The target is the NTP pyrophosphohydrolase MazG putative catalytic core domain-containing protein.

Target sequence: MVENLNEIAKKAHDCAVRRGKISLIDEENNFHRDLLNEVAEVFNAEGKKSSHIEHFSDFEEELADVILVAMSTLNHFGSDIDALIKAKMDFNQIRND

Starting nanobody, numbered sequentially along the chain: ELQLVESGGGLVQAGGSLTVSCAASGFIFNVLAQGWSRQAPGKERELVAAINFAGIIQYADTVKGRFTISRDNAKNTLYLQMNSLKPEDTAMYYCAKGVREGYLFRLYWGQGTQVTVSG

The predicted pose of the binder on its target:
């Protein structure tokens, strides 16, 4: 079964909220810092086997973390992620830069 | 303009129960999240409970299992049922709603309702 992007984002956001990383009604959530931290983990990742999940490298795991933080952020702002990604991909198909 | 009015606060003995309400009027469009924070004298405001548009619910660890957030969309009213109250729950309880305004997530707050737990 393939979940759409909105459902994946909801699950990622719910997890972040349950873990205390994000407050649903806090003006001072630092989404930029959260994303930067995950990008830094990608930079530091090696090609070795992930210690947390089977069948994936450490590098692949850190990339997944970046995706999930971004999707959680979009859910927090009430974005329609499937529509947003489609619109961005359509725009990219016709751009010249 | 979105206006929020809390009610239902009061004095209650430890171990008791109380329900506070938050009535909303005015512009109630694009609400992404709503919830309760509390502030005791000399302390910072802290999250108590929240629910968002997608059905995600959040509780502070200190109230899990004792407090329940709920909403009645037909009445534009948010509730907090507080059971097994402790003196440490004494605080001013504020209702909040987060709305999307353009590119911003903006938080609107009520004036608060006092809950005092004795014993």
């Amino acid at each position: 079964m393939v979940e759409n992007l909105n459902e994946i984002a909801k699950k990622a956001h719910d997890c972040a909220v349950r873990r205390g990383k994000i407050s649903l009604i806090d003006e001072e959530n630092n989404f930029h810092r959260d994303l930067l931290n995950e990008v830094a983990e990608v930079f530091n990742a090696e090609g070795k086997k992930s210690s947390h999940i089977e069948h994936f490298s450490d590098f692949e795991e850190e990339l997944a973390d970046v995706i999930l933080v971004a999707m959680s952020t979009l859910n927090h702002f009430g974005s329609d992620i499937d529509a947003l990604i489609k619109a961005k991909m359509d725009f990219n198909q016709i751009r010249n830069d | 303009e979105l206006q929020l009015v809390e009610s239902g606060g009061g004095l209650v003995q430890a171990g008791g129960s109380l329900t506070v309400s938050c009535a909303a009027s005015g512009f109630i469009f694009n609400v992404l999240a709503q919830g309760w924070s509390r502030q005791a004298p000399g302390k910072e405001r802290e999250l108590v409970a929240a629910i968002n548009f997608a059905g995600i619910i959040q509780y502070a660890d200190t109230v899990k299992g004792r407090f329940t957030i709920s909403r009645d969309n037909a009445k534009n009213t948010l509730y907090l049922q507080m059971n097994s109250l402790k003196p440490e729950d004494t605080a001013m309880y504020y209702c909040a709603k987060g709305v999307r305004e353009g590119y911003l997530f903006r938080l609107y707050w009520g004036q608060g309702t006092q809950v005092t737990v004795s014993g």

All structures and outcomes described here are computed predictions that have not been checked by experiment.

## Candidate 1: G35K + F105Y

In the binder, G35 of CDR1 grazes target I25, and F105 of CDR3 rests against target F77. The candidate is predicted to bind far more weakly than the starting design, which remains the running best. No reliable pose emerges. A long, charged lysine may fit poorly beside I25, but either substitution could be responsible.

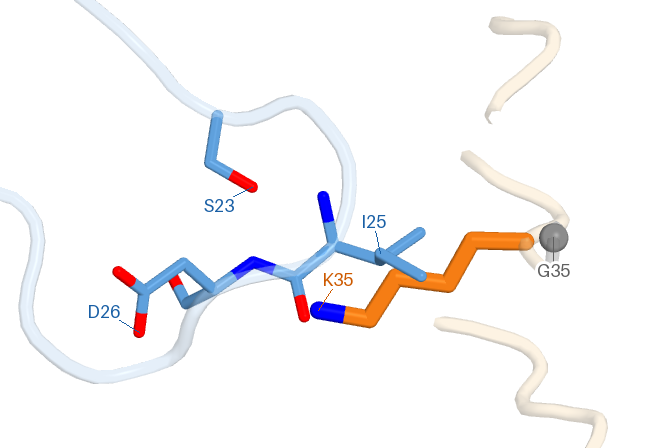
G35K is overlaid on the earlier pose near target S23, I25 and D26, with the old side chain gray, the new one orange and target residues blue. In every panel, a dashed line is a polar contact in that particular model; only those that persist from model to model count as bonds in the text.

## Candidate 2: A50L

A50 in CDR2 sits against target L24 and I25. With leucine here, predicted affinity decreases sharply. The complex cannot be modelled with confidence. Leucine suits these hydrophobic neighbors chemically, so the likely problem is its size.

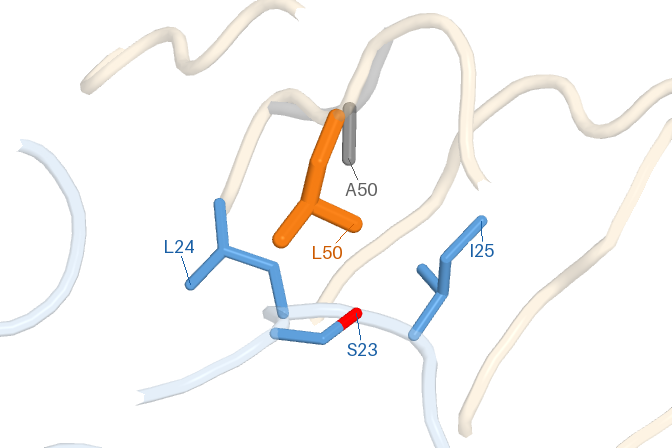
A50L is laid onto the earlier pose beside target S23, L24 and I25.

## Candidate 3: Q58N + R100F

Q58 in CDR2 touches target V17 and L24 and hydrogen bonds to the backbone of I22 and L24. R100 in CDR3 bonds to the backbone of target F77. The pair is predicted to be strongly deleterious, and the pose becomes uncertain. Asparagine may be too short to reach the same partners, while a phenylalanine side chain cannot donate arginine's hydrogen bond.

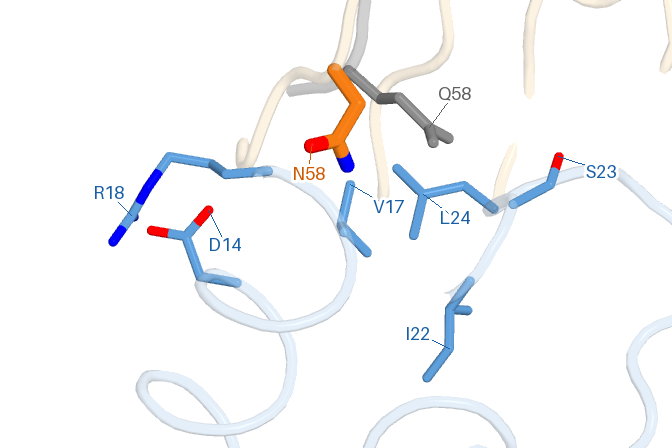
Q58N is overlaid on the earlier pose near target V17, I22 and L24.

## Candidate 4: A54L + L107E

A54 in CDR2 touches target K10 and bonds to it through its own backbone. L107 in CDR3 lies along target I25, D26 and E27. This candidate is predicted to bind worse, with no dependable pose. Repulsion between the new glutamate and the acidic D26 and E27 is one plausible cause.

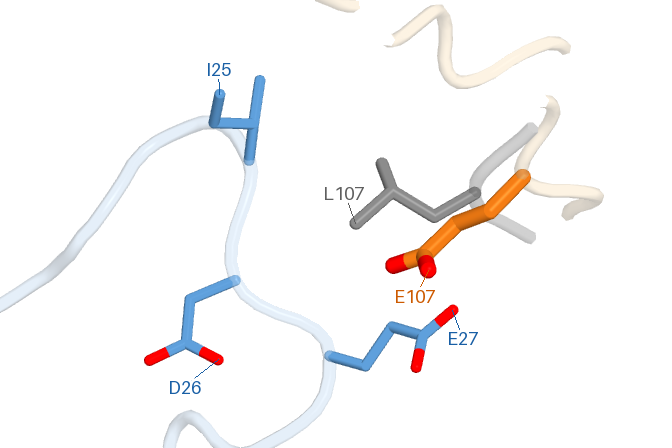
L107E is placed on the earlier pose beside target I25, D26 and E27.

## Candidate 5: A54Q + L107T

The same binder residues change: A54, beside target K10, and L107, along target I25 to E27. Predicted affinity increases, and both substitutions enter the running best.

Q54 still touches target K10 and hydrogen bonds to N75. T107 bonds to the backbone of target I25, and its own backbone bonds to E27. Binder F105 and W109 gain contact with target I25, while F53 loses target N75 and I56 loses target K10 and H13. The new hydrogen bonds may outweigh these losses, though neither substitution can be credited alone.

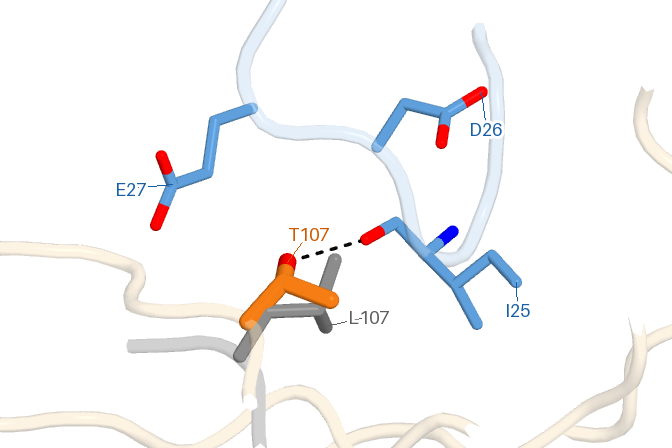
L107T is shown with target I25, D26 and E27.

## Candidate 6: L104Y

L104 in CDR3 only brushes target F77. The substitution is predicted to be neutral and is not kept. Tyrosine makes equally faint contact, suggesting that this position lies at the edge of the interface.

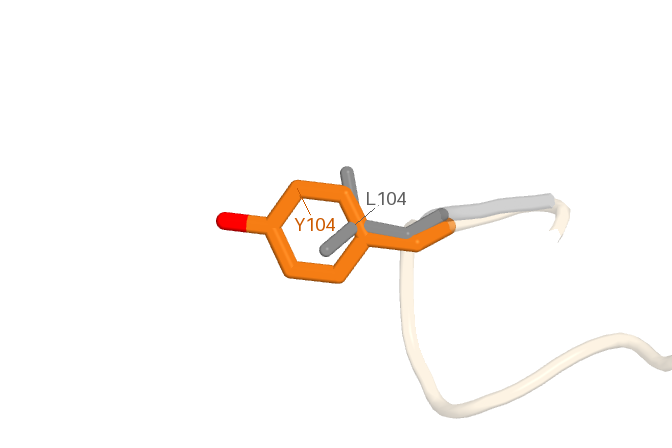
L104Y is shown with no target residue close enough to draw.

## Candidate 7: A33L + F105V

A33 in CDR1 contacts target L24, and binder F105 now meets target I25, H76 and F77. The candidate is predicted to bind much worse, and its placement is unreliable. Leucine may crowd L24, valine may leave a gap where the aromatic ring sat, or both.

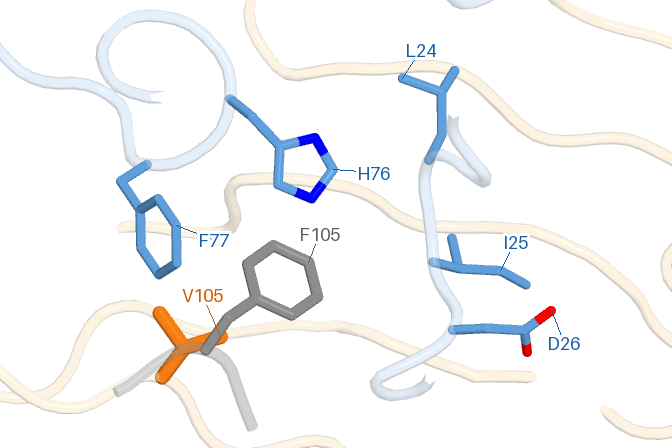
F105V is overlaid on the earlier pose near target I25, H76 and F77.

## Candidate 8: Q54T

Binder Q54 touches target K10 and bonds to N75. Predicted affinity is essentially unchanged, so glutamine stays. Threonine keeps the K10 contact without the hydrogen bond, which suggests that this bond contributes little.

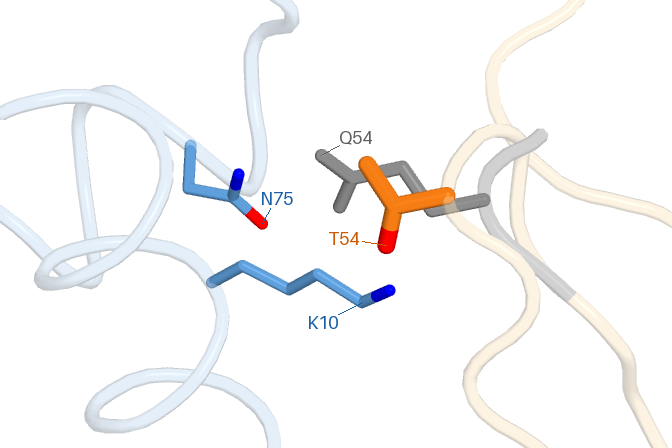
Q54T is shown with target K10 and N75.

## Candidate 9: G98L

G98 in CDR3 has no consistent contact with the target. The candidate is predicted to bind more tightly and becomes the running best.

L98 settles against target F77, and binder W109 gains a hydrogen bond to target E27. Meanwhile, binder R100 loses its bond to the F77 backbone, and F105 leaves target I25 and H76. Leucine probably fills vacant space beside the aromatic ring, burying more nonpolar surface.

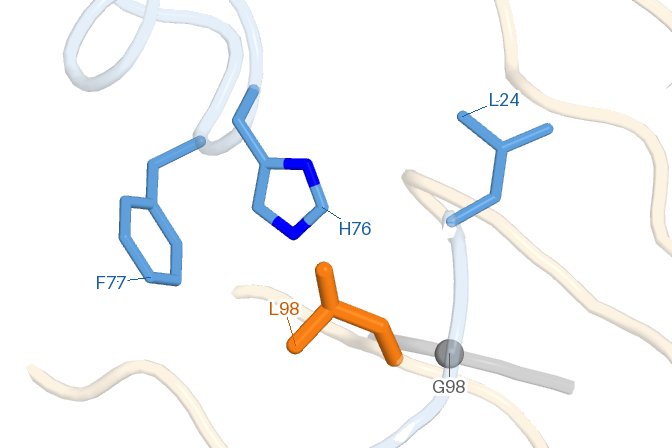
G98L is shown with target L24, H76 and F77.

## Candidate 10: L32N

L32 in CDR1 also leans on target F77. Asparagine is predicted to be deleterious here. It hydrogen bonds to the F77 backbone, while binder A50 loses contact with target I25. The new bond apparently fails to repay the lost hydrophobic contact, perhaps because a polar group must shed water to form it.

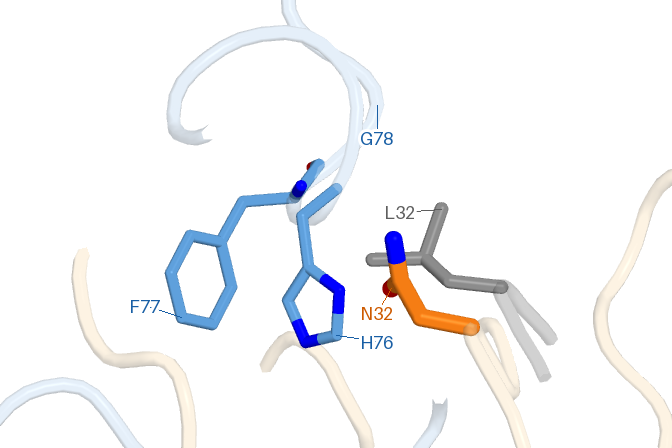
L32N is shown with target H76, F77 and G78.

## Candidate 11: G35I + F105R

Binder G35 lies just within reach of target I25, and F105 contacts target F77. Predicted affinity decreases steeply, and no convincing pose results. Branched isoleucine may not fit, and charged arginine is probably a poor replacement for the ring beside F77.

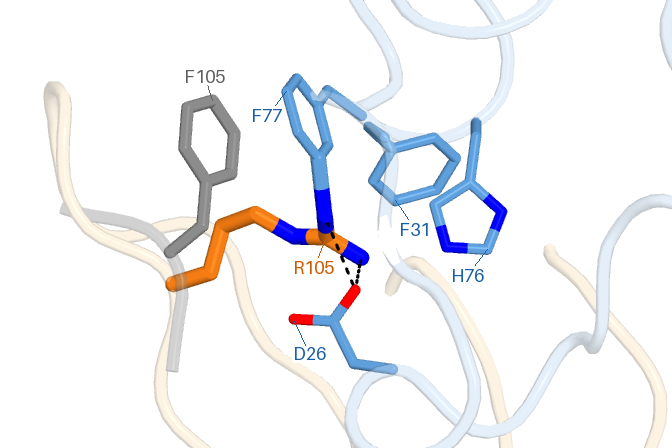
F105R is shown with target D26, F31, H76 and F77.

## Candidate 12: G35V + Q54W

This pair replaces binder G35, which skims target I25, and Q54, which meets target K10 and N75. It is predicted to bind far more weakly. Without a trustworthy pose, the cause stays open: valine may crowd the glycine site, or tryptophan may be too bulky between K10 and N75.

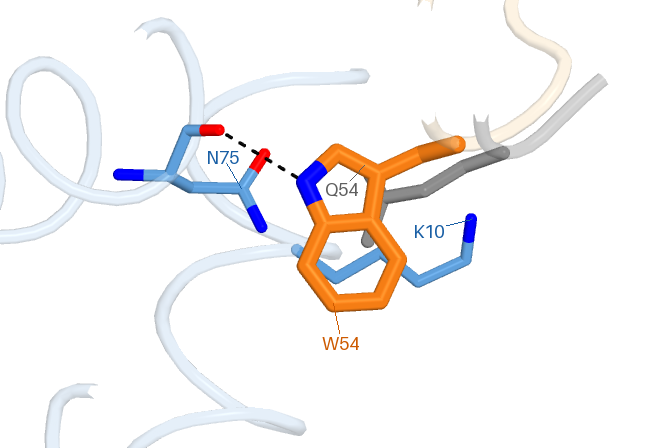
Q54W is shown with target K10 and N75.

## Candidate 13: F53Y + I56L

In CDR2, F53 touches target G78 and I56 touches target D14. Together the substitutions are predicted to be beneficial, and both join the running best.

Y53 retains the G78 contact and hydrogen bonds to both the backbone and side chain of target N75. L56 reaches target V17 and L24 as well as D14. Both changes are conservative, and the gain may come from the added hydroxyl, the different branching, or both.

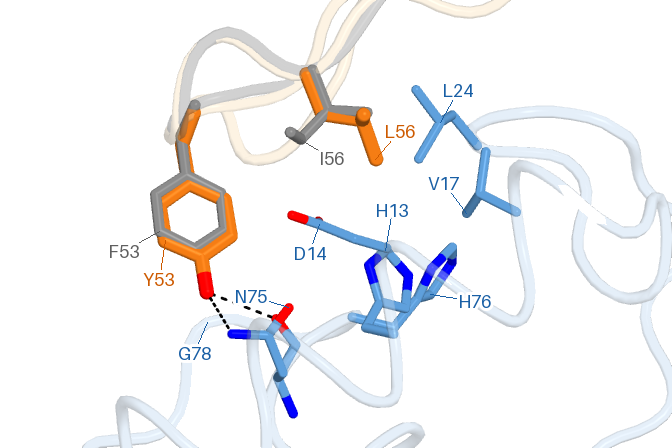
F53Y + I56L is shown with target D14, V17, L24, N75 and G78.

## Candidate 14: L32K + A96F

Binder L32 rests on target F77, while A96 in CDR3 makes marginal contact with target I25. The candidate is predicted to bind much worse. K32 touches target F77 and G78, and F96 presses against I25, but binder A33 and A50 lose their contacts with target L24 and I25, respectively. The large ring may displace that target loop, and lysine's charge may be unwelcome beside F77.

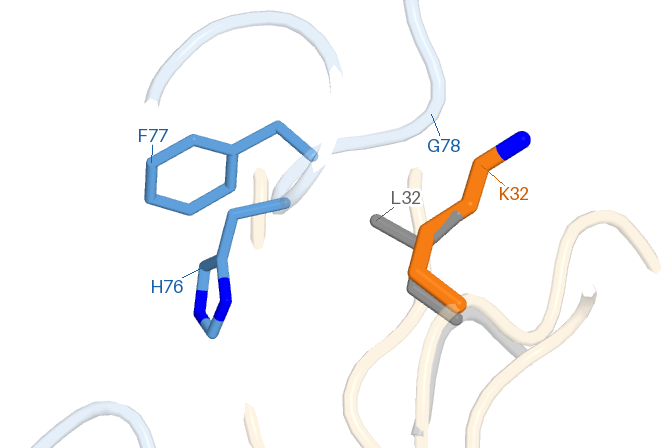
L32K is shown with target H76, F77 and G78.

## Candidate 15: Y53M

Binder Y53 bonds to target N75 and lies against G78. With methionine, predicted affinity decreases. The flexible side chain makes no lasting target contact, suggesting that tyrosine's ring, hydroxyl or both matter.

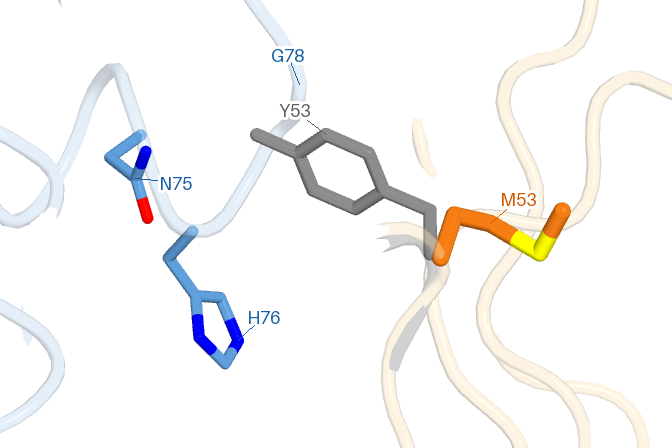
Y53M is shown with target N75, H76 and G78.

## Candidate 16: G35N + L56P

Binder G35 grazes target I25, and L56 contacts target D14, V17 and L24. The pair is predicted to be strongly deleterious, leaving no reliable pose. Proline may distort CDR2 and give up leucine's contacts, while asparagine may lack room at position 35.

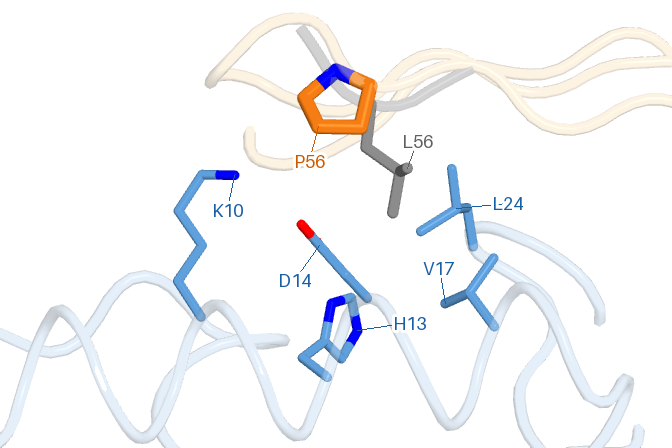
L56P is overlaid on the earlier pose near target D14, V17 and L24.

## What the predictions favor

The best design is candidate 13, which carries F53Y + A54Q + I56L + G98L + L107T. It is predicted to bind far more tightly than the starting nanobody, with moderate confidence in the modelled interface.

Final sequence: ELQLVESGGGLVQAGGSLTVSCAASGFIFNVLAQGWSRQAPGKERELVAAINYQGLIQYADTVKGRFTISRDNAKNTLYLQMNSLKPEDTAMYYCAKLVREGYLFRTYWGQGTQVTVSG

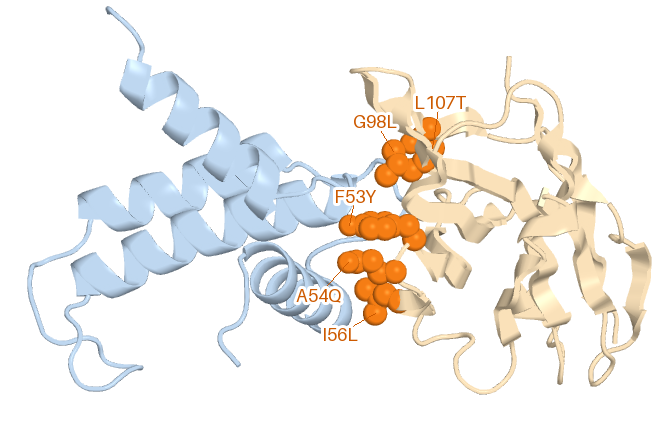
The final complex shows the target in pale blue, the binder in pale orange and the substituted side chains as orange spheres.

The predictions favor a close fit around two hydrophobic features of the target. Its L24 and I25 are held by binder A33, L47, A50, N52 and L56, with Q58 bonding to the loop's backbone. Small side chains seem preferable at 50 and possibly 33. Target F77 is surrounded by nonpolar side chains, binder L32, L98 and F105, and here added bulk at 98 helps.

Around these patches, the predictions favor uncharged hydrogen-bonding groups: binder Y53 toward target N75, and W109 toward target E27. Position 54 accepts glutamine or threonine, and 104 accepts leucine or tyrosine. T107 arrives in a beneficial pair but is not among the final design's main contacts.

The predictions disfavor crowding target L24 and I25, placing polar side chains against F77, and replacing binder Y53 with methionine. Glycine is the safest choice at binder position 35, although every replacement there comes with a second substitution. The same caveat applies to avoiding a shorter side chain at 58, proline at 56 and an acid at 107.